# Reading a minibinder interface on a UPF0102 protein

The target is the UPF0102 protein L8106_15964 from Oscillatoriales, and the binder is a helical miniprotein of 72 residues.

Target sequence: MTIPFSSRNSSSQSQKIGTLGEQLVQAWLKQQGWEILFHQYRCRWGEIDLIAREVKDPKVQSKLDSTVIFVEVKTRSKRNWDSDGLLAITPSKQTKLIKSAQIFLSDHPELADSPCRFDVALVRCDRSLAFNFNSDSKTMAQKPSFPTLTLSQPIEFRGYQLIIQNYIQSAFGDDS

Starting binder: MTYEEQTDALLAIYRKLHKNRRELKKKAKASGGGEREMYLRMIARTEREIDVVRYEIKEHIALLDAEDAANQ

Predicted starting complex, target first:
């Protein structure tokens, strides 16, 4: 009989895998040629997981033509995976994300003319079975950075198996 | 209208002003002579409106933050 943990222990584990998912997507976006402007941008009305800008040659083109993306990262374990529900963002959440993005743009007038879109990244994060059973713990724990990342391809990182399952461009809120 | 509702309205105006400025810049770049001069004047007016609206957004957020602090 296991002693039940407090509700805070369950919430802490959820926050940990969410942070790993955000780190994974951040690394992947960098590899796709995006500059990360903010991680966990917070304002009065909400939080945006990632804000990134398309990297353009500053000698050839103004950064005003660079797209700004606002990315919601949804991270779940296999146990908590609800594929159809994970693709949807509730109207209430969409409203909060859109308002938070508008606040960000009001604070960053140099980006306010930029085209904008809202993307969703779906990440699966599970504890690595290889790490738990037969891993040389030094080898797995000593990976300091992400390898080359490909959608739907699992990687091992800090004792977890991580997968960017889907990346959905323009998932909502496109008034352009 | 609450400060939050006023902020929502100002954010919508701010977004529209920036979309308008982007379109005016495209038109100015593609035109010449008196037509370009007209677009440049419209851009200057839009930039003044942006500055006013941006300032008002900051003021309304500061008022909302002050209300939260007073309610602690």
């Amino acid at each position: 009989m296991t002693i039940p943990f407090s509700s805070r222990n369950s919430s802490s584990q959820s926050q940990k895998i969410g942070t790993l998912g955000e780190q994974l997507v951040q690394a992947w976006l960098k590899q796709q040629g995006w500059e990360i402007l903010f991680h966990q941008y917070r304002c009065r009305w909400g939080e945006i997981d990632l804000i990134a800008r398309e990297v353009k040659d500053p000698k050839v083109q103004s950064k005003l033509d660079s797209t700004v993306i606002f990315v919601e990262v949804k991270t779940r374990s296999k146990r908590n995976w609800d594929s159809d529900g994970l693709l949807a963002i509730t109207p209430s959440k969409q409203t909060k994300l859109i308002k938070s993005a508008q606040i960000f743009l009001s604070d960053h007038p140099e980006l306010a003319d930029s085209p904008c879109r809202f993307d969703v990244a779906l990440v699966r994060c599970d504890r690595s079975l290889a790490f738990n059973f037969n891993s040389d713990s030094k080898t797995m724990a000593q990976k300091p950075s992400f390898p080359t990342l490909t959608l739907s391809q699992p990687i091992e990182f800090r004792g977890y198996q991580l997968i960017i399952q889907n990346y959905i461009q323009s998932a909502f809120g496109d008034d352009s | 209208m609450t400060y939050e509702e006023q902020t929502d309205a100002l954010l919508a105006i701010y977004r529209k002003l920036h979309k308008n400025r982007r379109e005016l810049k495209k038109k100015a770049k593609a035109s010449g002579g008196g037509e370009r001069e007209m677009y440049l004047r419209m851009i200057a007016r839009t930039e003044r409106e942006i500055d006013v609206v941006r300032y008002e957004i900051k003021e309304h957020i500061a008022l909302l933050d002050a209300e939260d602090a007073a309610n602690q």

The site centres on a helical stretch of the target that presents K99, Q102, I103 and S106. On one side lies a target loop carrying R44 and W45, and on the other are P109, A112 and the acidic D113. The binder's first helix runs across all of this, from E4 beside target W45 to K25 beside target D113. Its second helix comes back along the site, from R54 beside target P109 to D68 beside target R44.

All the structures and effects here come from a model's predictions rather than from measurements, and real binding may differ. Each round makes one or two substitutions in the incumbent, the best design up to that point, and is judged against it.

## The central helix and its flanks

Round 1 tries L11→Y/I57→Q, and the result is a predicted loss. In the starting design, binder L11 nestles among target K99, Q102 and I103, while binder I57 rests on target S106. The variant cannot be placed reliably, so there are no new contacts to compare. A bulkier ring at 11 or a polar amide at 57 may suit this surface poorly.

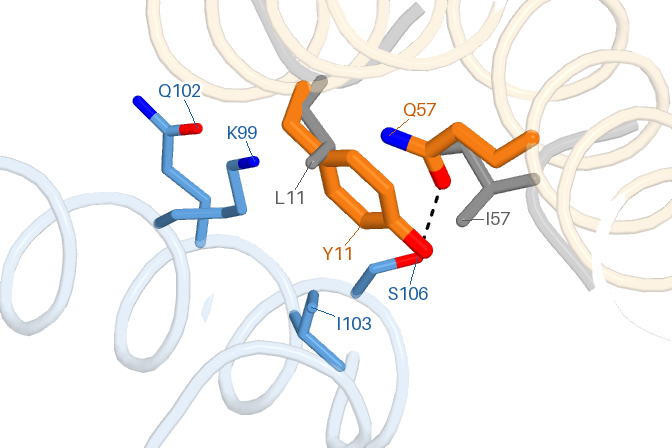
L11→Y/I57→Q beside target K99, Q102, I103 and S106, with old side chains in gray, new ones in orange and target residues in blue. Dashes in these pictures mark polar contacts in a single prediction; the text counts only contacts that most of the models share.

Round 2, T7→L/I57→F, is expected to reduce affinity sharply. Binder T7 originally lies against target W45, and I57 against target S106, but the model finds no convincing arrangement for the variant. Both rounds so far replace I57, which hints that its shape matters, though neither changes it alone.

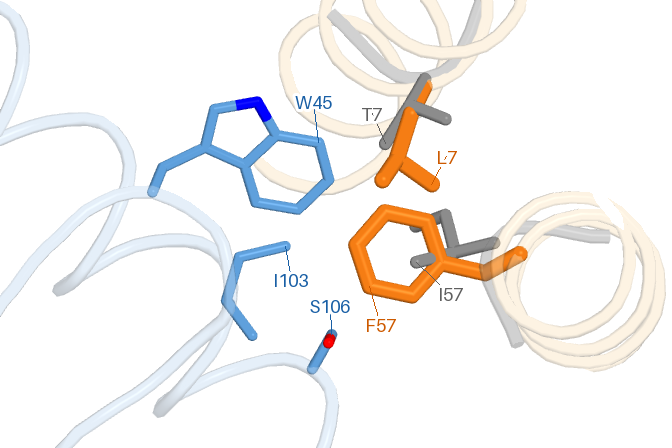
T7→L/I57→F overlaid on the earlier design's pose, with target W45, I103 and S106.

With R22→H/L64→Q in round 3, the binder is predicted to bind more weakly. Its R22 had hydrogen bonded to the backbone of target D113, and its L64 had covered target R44 and W45. Histidine has less reach than arginine, and glutamine is more polar than leucine. Either could matter, but the variant's placement is too uncertain to tell, and the starting design remains the incumbent.

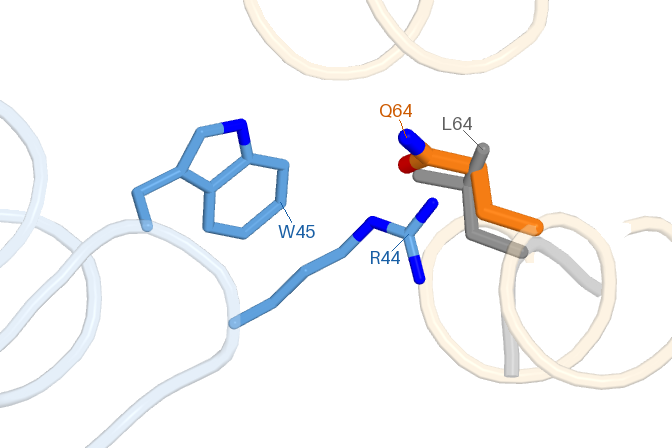
The binder's L64→Q substitution beside target R44 and W45.

## The target's L64 loop and D113

Round 4 makes K26→Y/K29→Q, for a large predicted gain. Neither lysine had a consistent partner on the target. The new Y26 lies against target L64 and hydrogen bonds to target D65, while Q29 just grazes target L64. Further along the helix, binder Y14 picks up packing and a backbone hydrogen bond with target L105, and binder R22 settles against target D113.

The tyrosine looks like the main contributor, since its ring offers a broad surface to a nonpolar loop residue, although the substitutions are not tested separately. Both carry forward in the new incumbent.

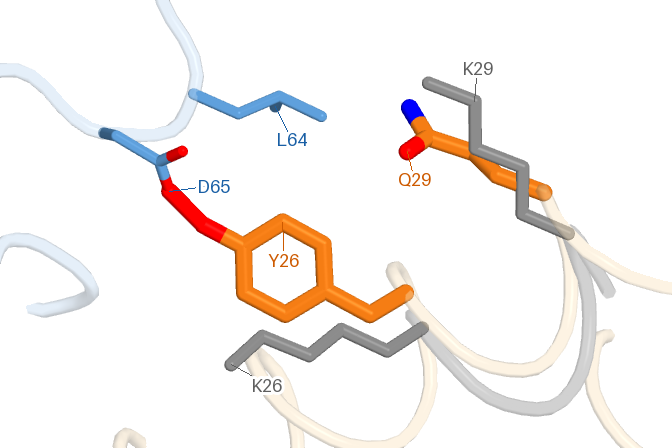
K26→Y/K29→Q next to the target's L64 and D65.

In round 5, H18→R/R21→L leaves predicted affinity about where it was. Binder R18 keeps the histidine's packing on target A112, but exchanges its hydrogen bond to D113 for bonds to the backbone of A112 and S114. Binder L21 leans on target D113 where arginine had formed a salt bridge. These trades and others nearby seem to cancel, and the incumbent stays.

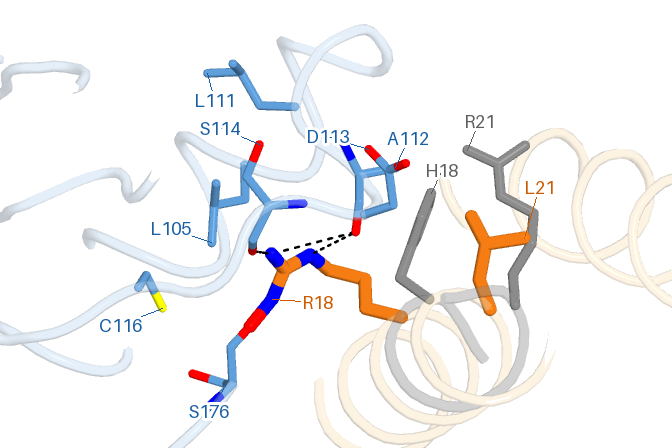
H18→R/R21→L among target residues including A112, D113 and S114.

Round 6 combines R21→L/Y26→R and is predicted to bind much more weakly. Binder L21 gives up the salt bridge and hardly reaches target D113. R26 finds no lasting partner, losing the tyrosine's contacts with target L64 and D65. Because leucine at 21 was tolerated in the previous pairing, the missing ring at 26 is the likelier cause.

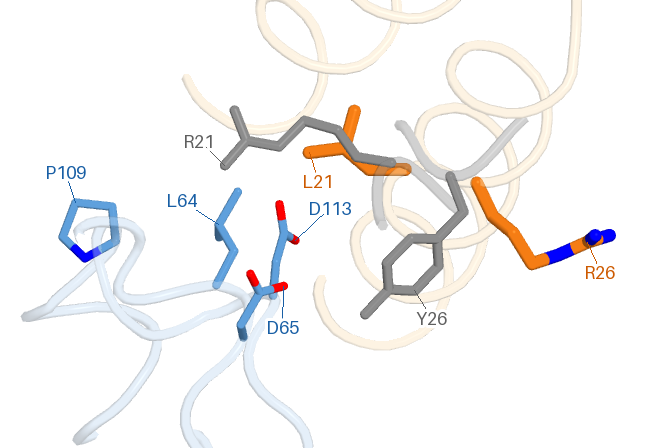
R21→L/Y26→R with the target's L64, D65, P109 and D113.

## The target's R44 and W45 loop

Round 7 makes the single binder substitution D65→V, with essentially no predicted change. The aspartate's salt bridge to target R44 disappears, and valine only brushes that residue. Meanwhile binder E4 forms its own salt bridge with R44, and binder I61 gains contact with target I103. The original charge pair appears dispensable, perhaps because other acidic side chains can serve R44. The valine is not kept.

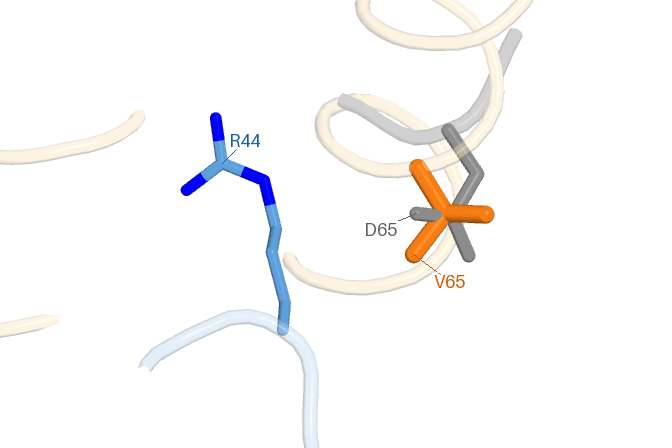
The binder's D65→V substitution beside target R44.

T7→I, in round 8, is expected to enhance affinity. In the incumbent, the threonine makes only glancing contact with target W45, whereas isoleucine sits snugly against it. Both side chains branch close to the backbone, but isoleucine replaces the hydroxyl with a longer hydrocarbon arm, which plausibly suits the broad indole ring. Here the credit belongs to one substitution, and I7 joins the incumbent.

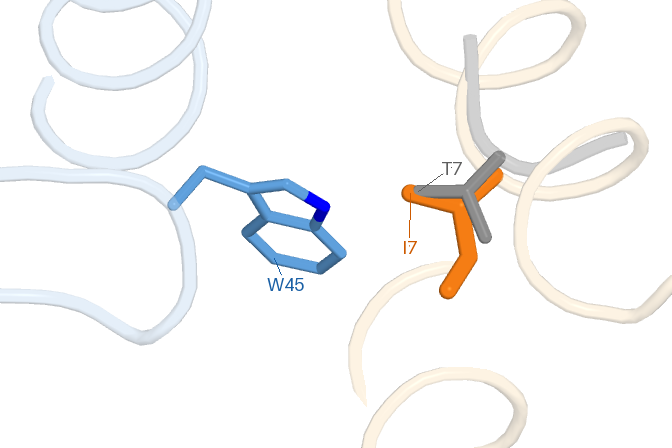
T7→I beside target W45.

## From target Q102 to D113

Round 9 brings R15→M/H60→N and a predicted gain. Binder R15 had only skimmed D174 and S176 at the target's tail. Methionine instead lies against target Q102 and L105, where a flexible, nonpolar chain seems well suited to the helix surface. Binder Q29 also comes to rest on target K63. Position 60 has no persistent contact before or after, so M15 is the more likely contributor, though an indirect effect of N60 cannot be excluded. Both are carried forward.

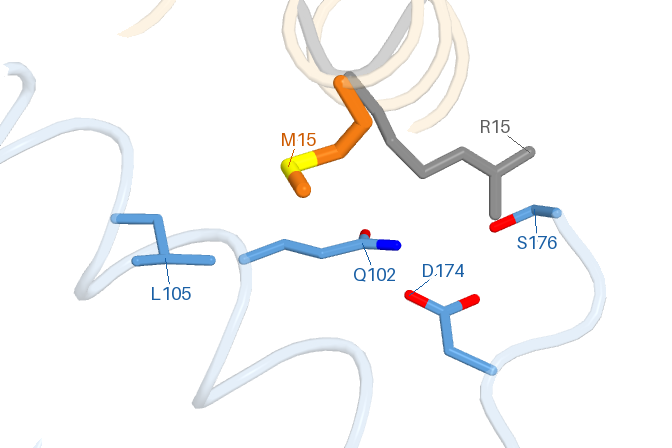
R15→M with target Q102, L105, D174 and S176.

For round 10, H18→Y/Y26→I gives a large predicted loss. Binder Y18 still meets target P109 and A112, but presses against D113 without the histidine's hydrogen bond. I26 scarcely reaches target L64, and the contacts of binder Y14 with target A112 and binder Q29 with target K63 fall away. Being nonpolar may not be enough at 26 without the ring's reach, although the change at 18 could share the blame.

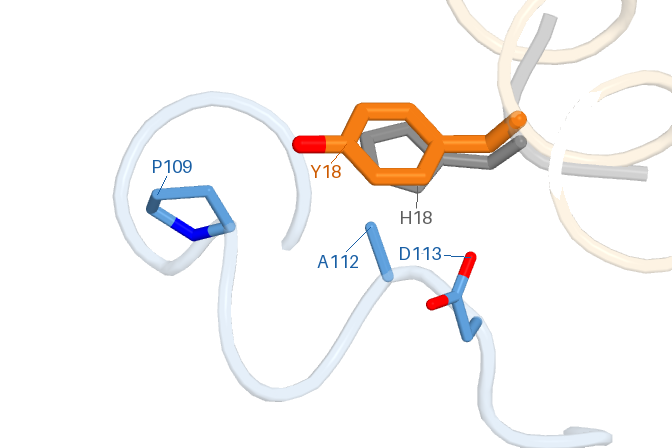
H18→Y beside target P109, A112 and D113.

Round 11 tests R21→A/R54→E, which is expected to reduce affinity. Alanine cannot maintain the salt bridge to target D113. Binder E54 stays against target P109 but loses the arginine's hydrogen bond to the backbone of S106. Glutamate cannot donate such a bond, and it brings negative charge toward target D107, so it may be a poor match here. The cost of each substitution remains unresolved.

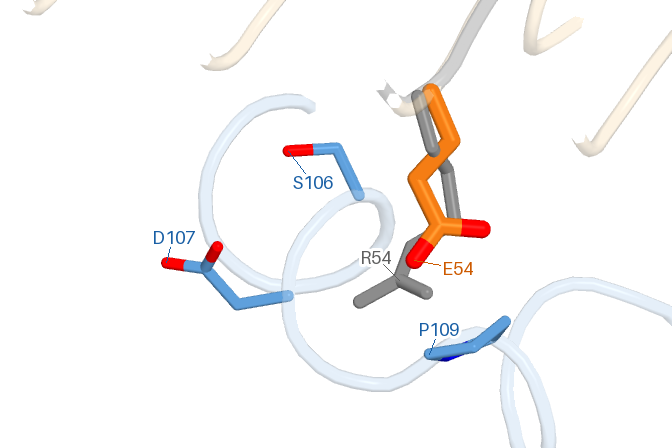
R54→E beside target S106, D107 and P109.

The round 12 pair, R21→N/Q29→Y, is predicted to bind about as tightly as the incumbent and is not adopted. Binder N21 replaces the salt bridge to target D113 with a hydrogen bond, and Y29 lets go of target K63. Binder H18 gains packing on D113, while binder E47 brings a like charge close to it. Neither the charge at 21 nor the contact at 29 seems essential.

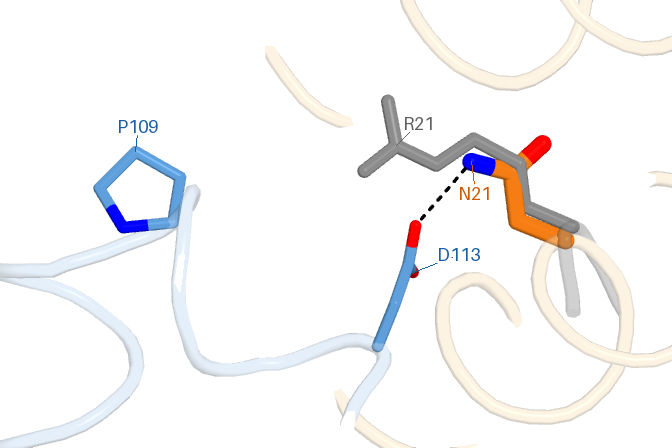
R21→N with target P109 and D113.

Round 13 introduces Y14→E/R54→K, a predicted loss. Binder Y14 had spanned target L105, S106 and A112 while hydrogen bonding to the L105 backbone. Glutamate engages only S106, through packing and a hydrogen bond. Binder K54 keeps the bond to the S106 backbone but leaves target P109, and binder H18 loses its hold on target P109 and D113. New contacts with the target's L64 loop apparently do not make up for the thinner packing in the centre.

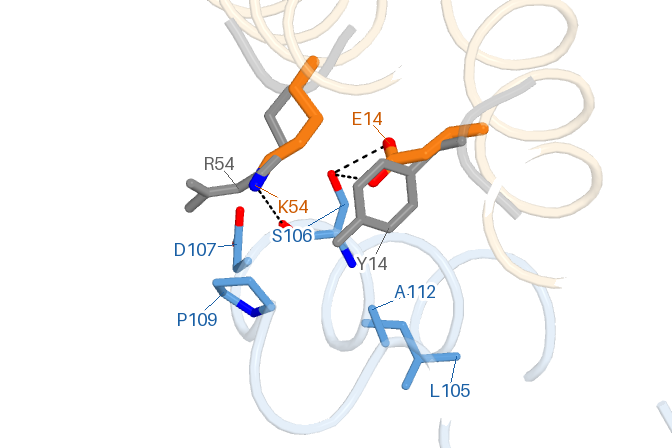
Y14→E/R54→K with target L105, S106, D107, P109 and A112.

## Along the binder's first helix

In round 14, E4→F/K58→N is predicted to bind more weakly. Binder E4 had packed against target W45, hydrogen bonded to it and formed a salt bridge with target K99. Phenylalanine lies against R44 and W45 but can make neither polar interaction. Binder L11 also slips off target K99, and binder L64 off target W45. Position 58 is only marginally in touch with target D107 either way, which points to the glutamate as the greater sacrifice.

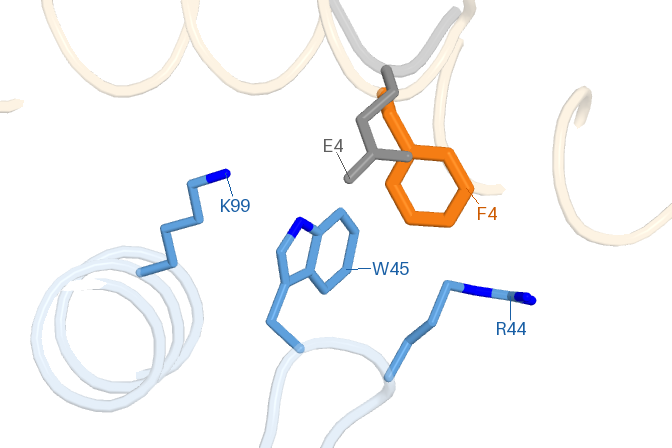
E4→F beside target R44, W45 and K99.

Round 15, M15→Y/Q29→D, produces a steep predicted loss. Tyrosine does not reproduce the methionine's packing on target Q102 and L105, perhaps because a rigid ring cannot follow the same path. Aspartate makes no stable contact with target K63, despite their opposite charges. The disruption spreads, with binder R22 leaving target P115 and binder Y26 leaving target L64.

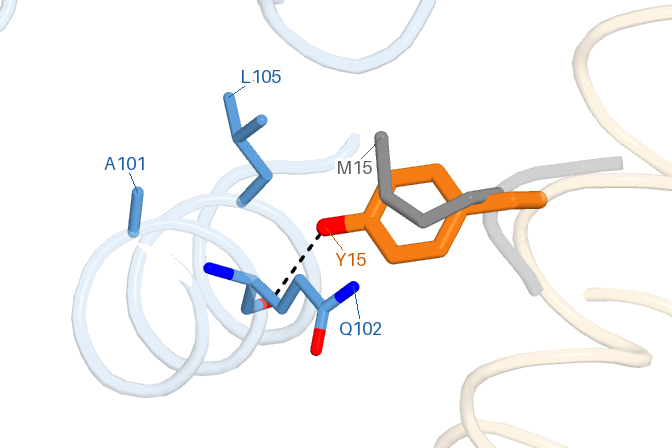
M15→Y with target A101, Q102 and L105.

D8→S/R22→M, in round 16, is expected to reduce affinity. Binder S8 still hydrogen bonds to target K99, but the salt bridge is gone. M22 gives up the arginine's packing on target P115 and makes only faint contact with D113. Binder Q29 and L64 also lose contact with target K63 and W45, respectively. The weaker attraction to K99 and the lost packing are both plausible causes.

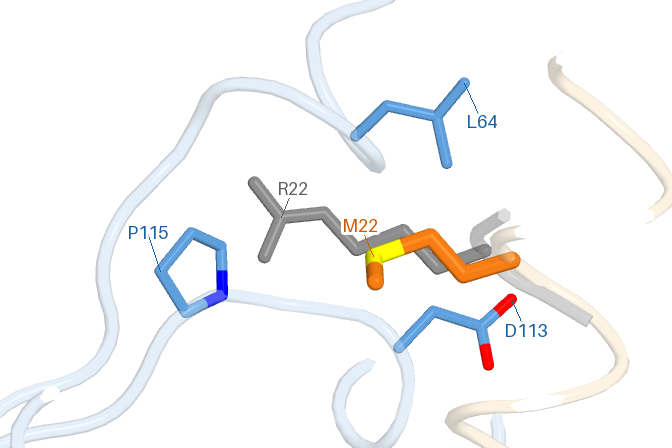
R22→M near the target's L64, D113 and P115.

Round 17 makes Y14→L alone, and the variant is predicted to bind far more weakly. Leucine keeps contact with target S106 but loses L105 and A112, along with the backbone hydrogen bond. Its neighbours suffer too: binder M15 comes off target L105, and binder H18 loses its P109 packing and D113 hydrogen bond. Taken with round 13, this suggests that the position benefits from tyrosine's combination of a broad ring and a polar tip.

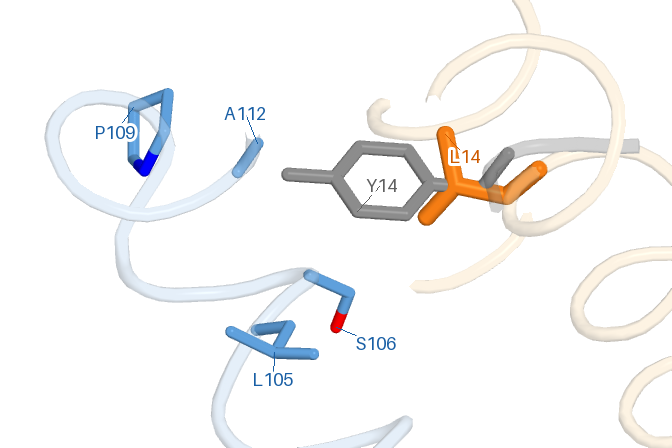
Y14→L beside target L105, S106, P109 and A112.

Round 18 pairs L11→K/M15→G, for a large predicted loss. The original side chains together cover target K99, Q102, I103 and L105. The model cannot settle on a placement for the variant, so any explanation rests on general chemistry. Lysine would put positive charge near target K99, while glycine removes a packing side chain and tends to destabilize a helix.

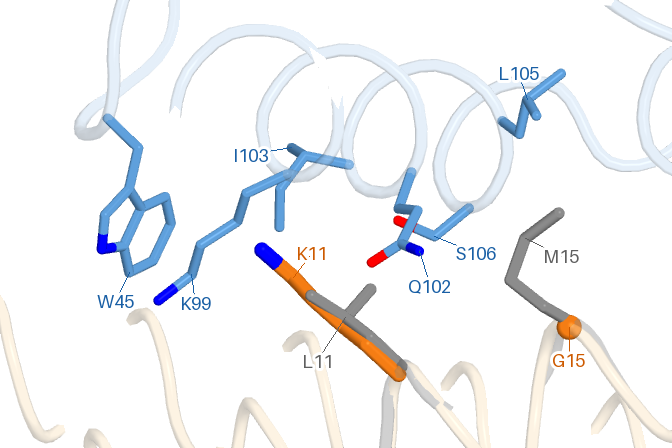
L11→K/M15→G overlaid on the earlier design's pose, with target W45, K99, Q102, I103, L105 and S106.

## The whole interface

The best design overall is the incumbent from round 9, which carries T7→I/R15→M/K26→Y/K29→Q/H60→N. It is predicted to bind much more tightly than the starting design, and its interface is modelled with confidence.

Final binder: MTYEEQIDALLAIYMKLHKNRRELKYKAQASGGGEREMYLRMIARTEREIDVVRYEIKENIALLDAEDAANQ

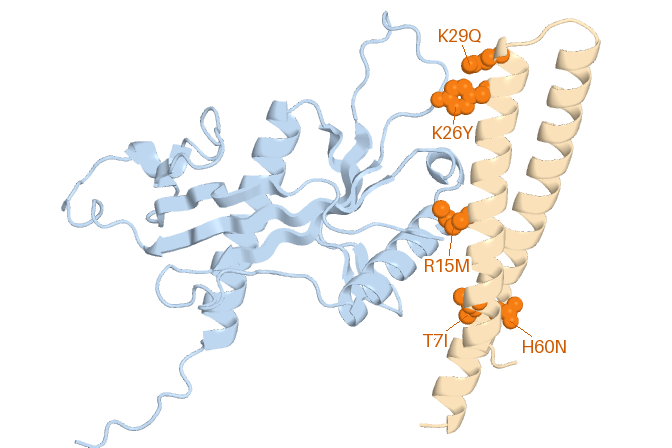
The final complex, with the target in pale blue, the binder in pale orange and side chains that differ from the start as orange spheres.

The predictions favor a binder whose first helix packs along the full length of the site. In the middle, that means leucine at 11, tyrosine at 14 and methionine at 15, covering the target from K99 to A112. The evidence is clearest for Y14, where leucine alone brings a large predicted loss. Variants with tyrosine or lysine at 11, or tyrosine or glycine at 15, also fare worse, though each carries a second substitution.

Toward the ends of that helix, the predictions prefer isoleucine to threonine at 7, against target W45, and favor tyrosine at 26, against target L64. Lysine, arginine and isoleucine at 26 all fail to reproduce the ring's packing. Acidic residues at binder positions 4 and 8 appear to suit target K99, so it seems best to keep their charge and avoid adding positive charge nearby.

Paired substitutions give more tentative support for keeping binder R22, R54, I57 and L64, and for a hydrogen bond donor such as histidine or arginine at 18. Binder positions 21, 29 and 65 look more forgiving, with the salt bridges at 21 and 65 each lost in a variant at little predicted cost. The main thing to avoid is giving up the close packing at binder positions 11, 14, 15 and 26.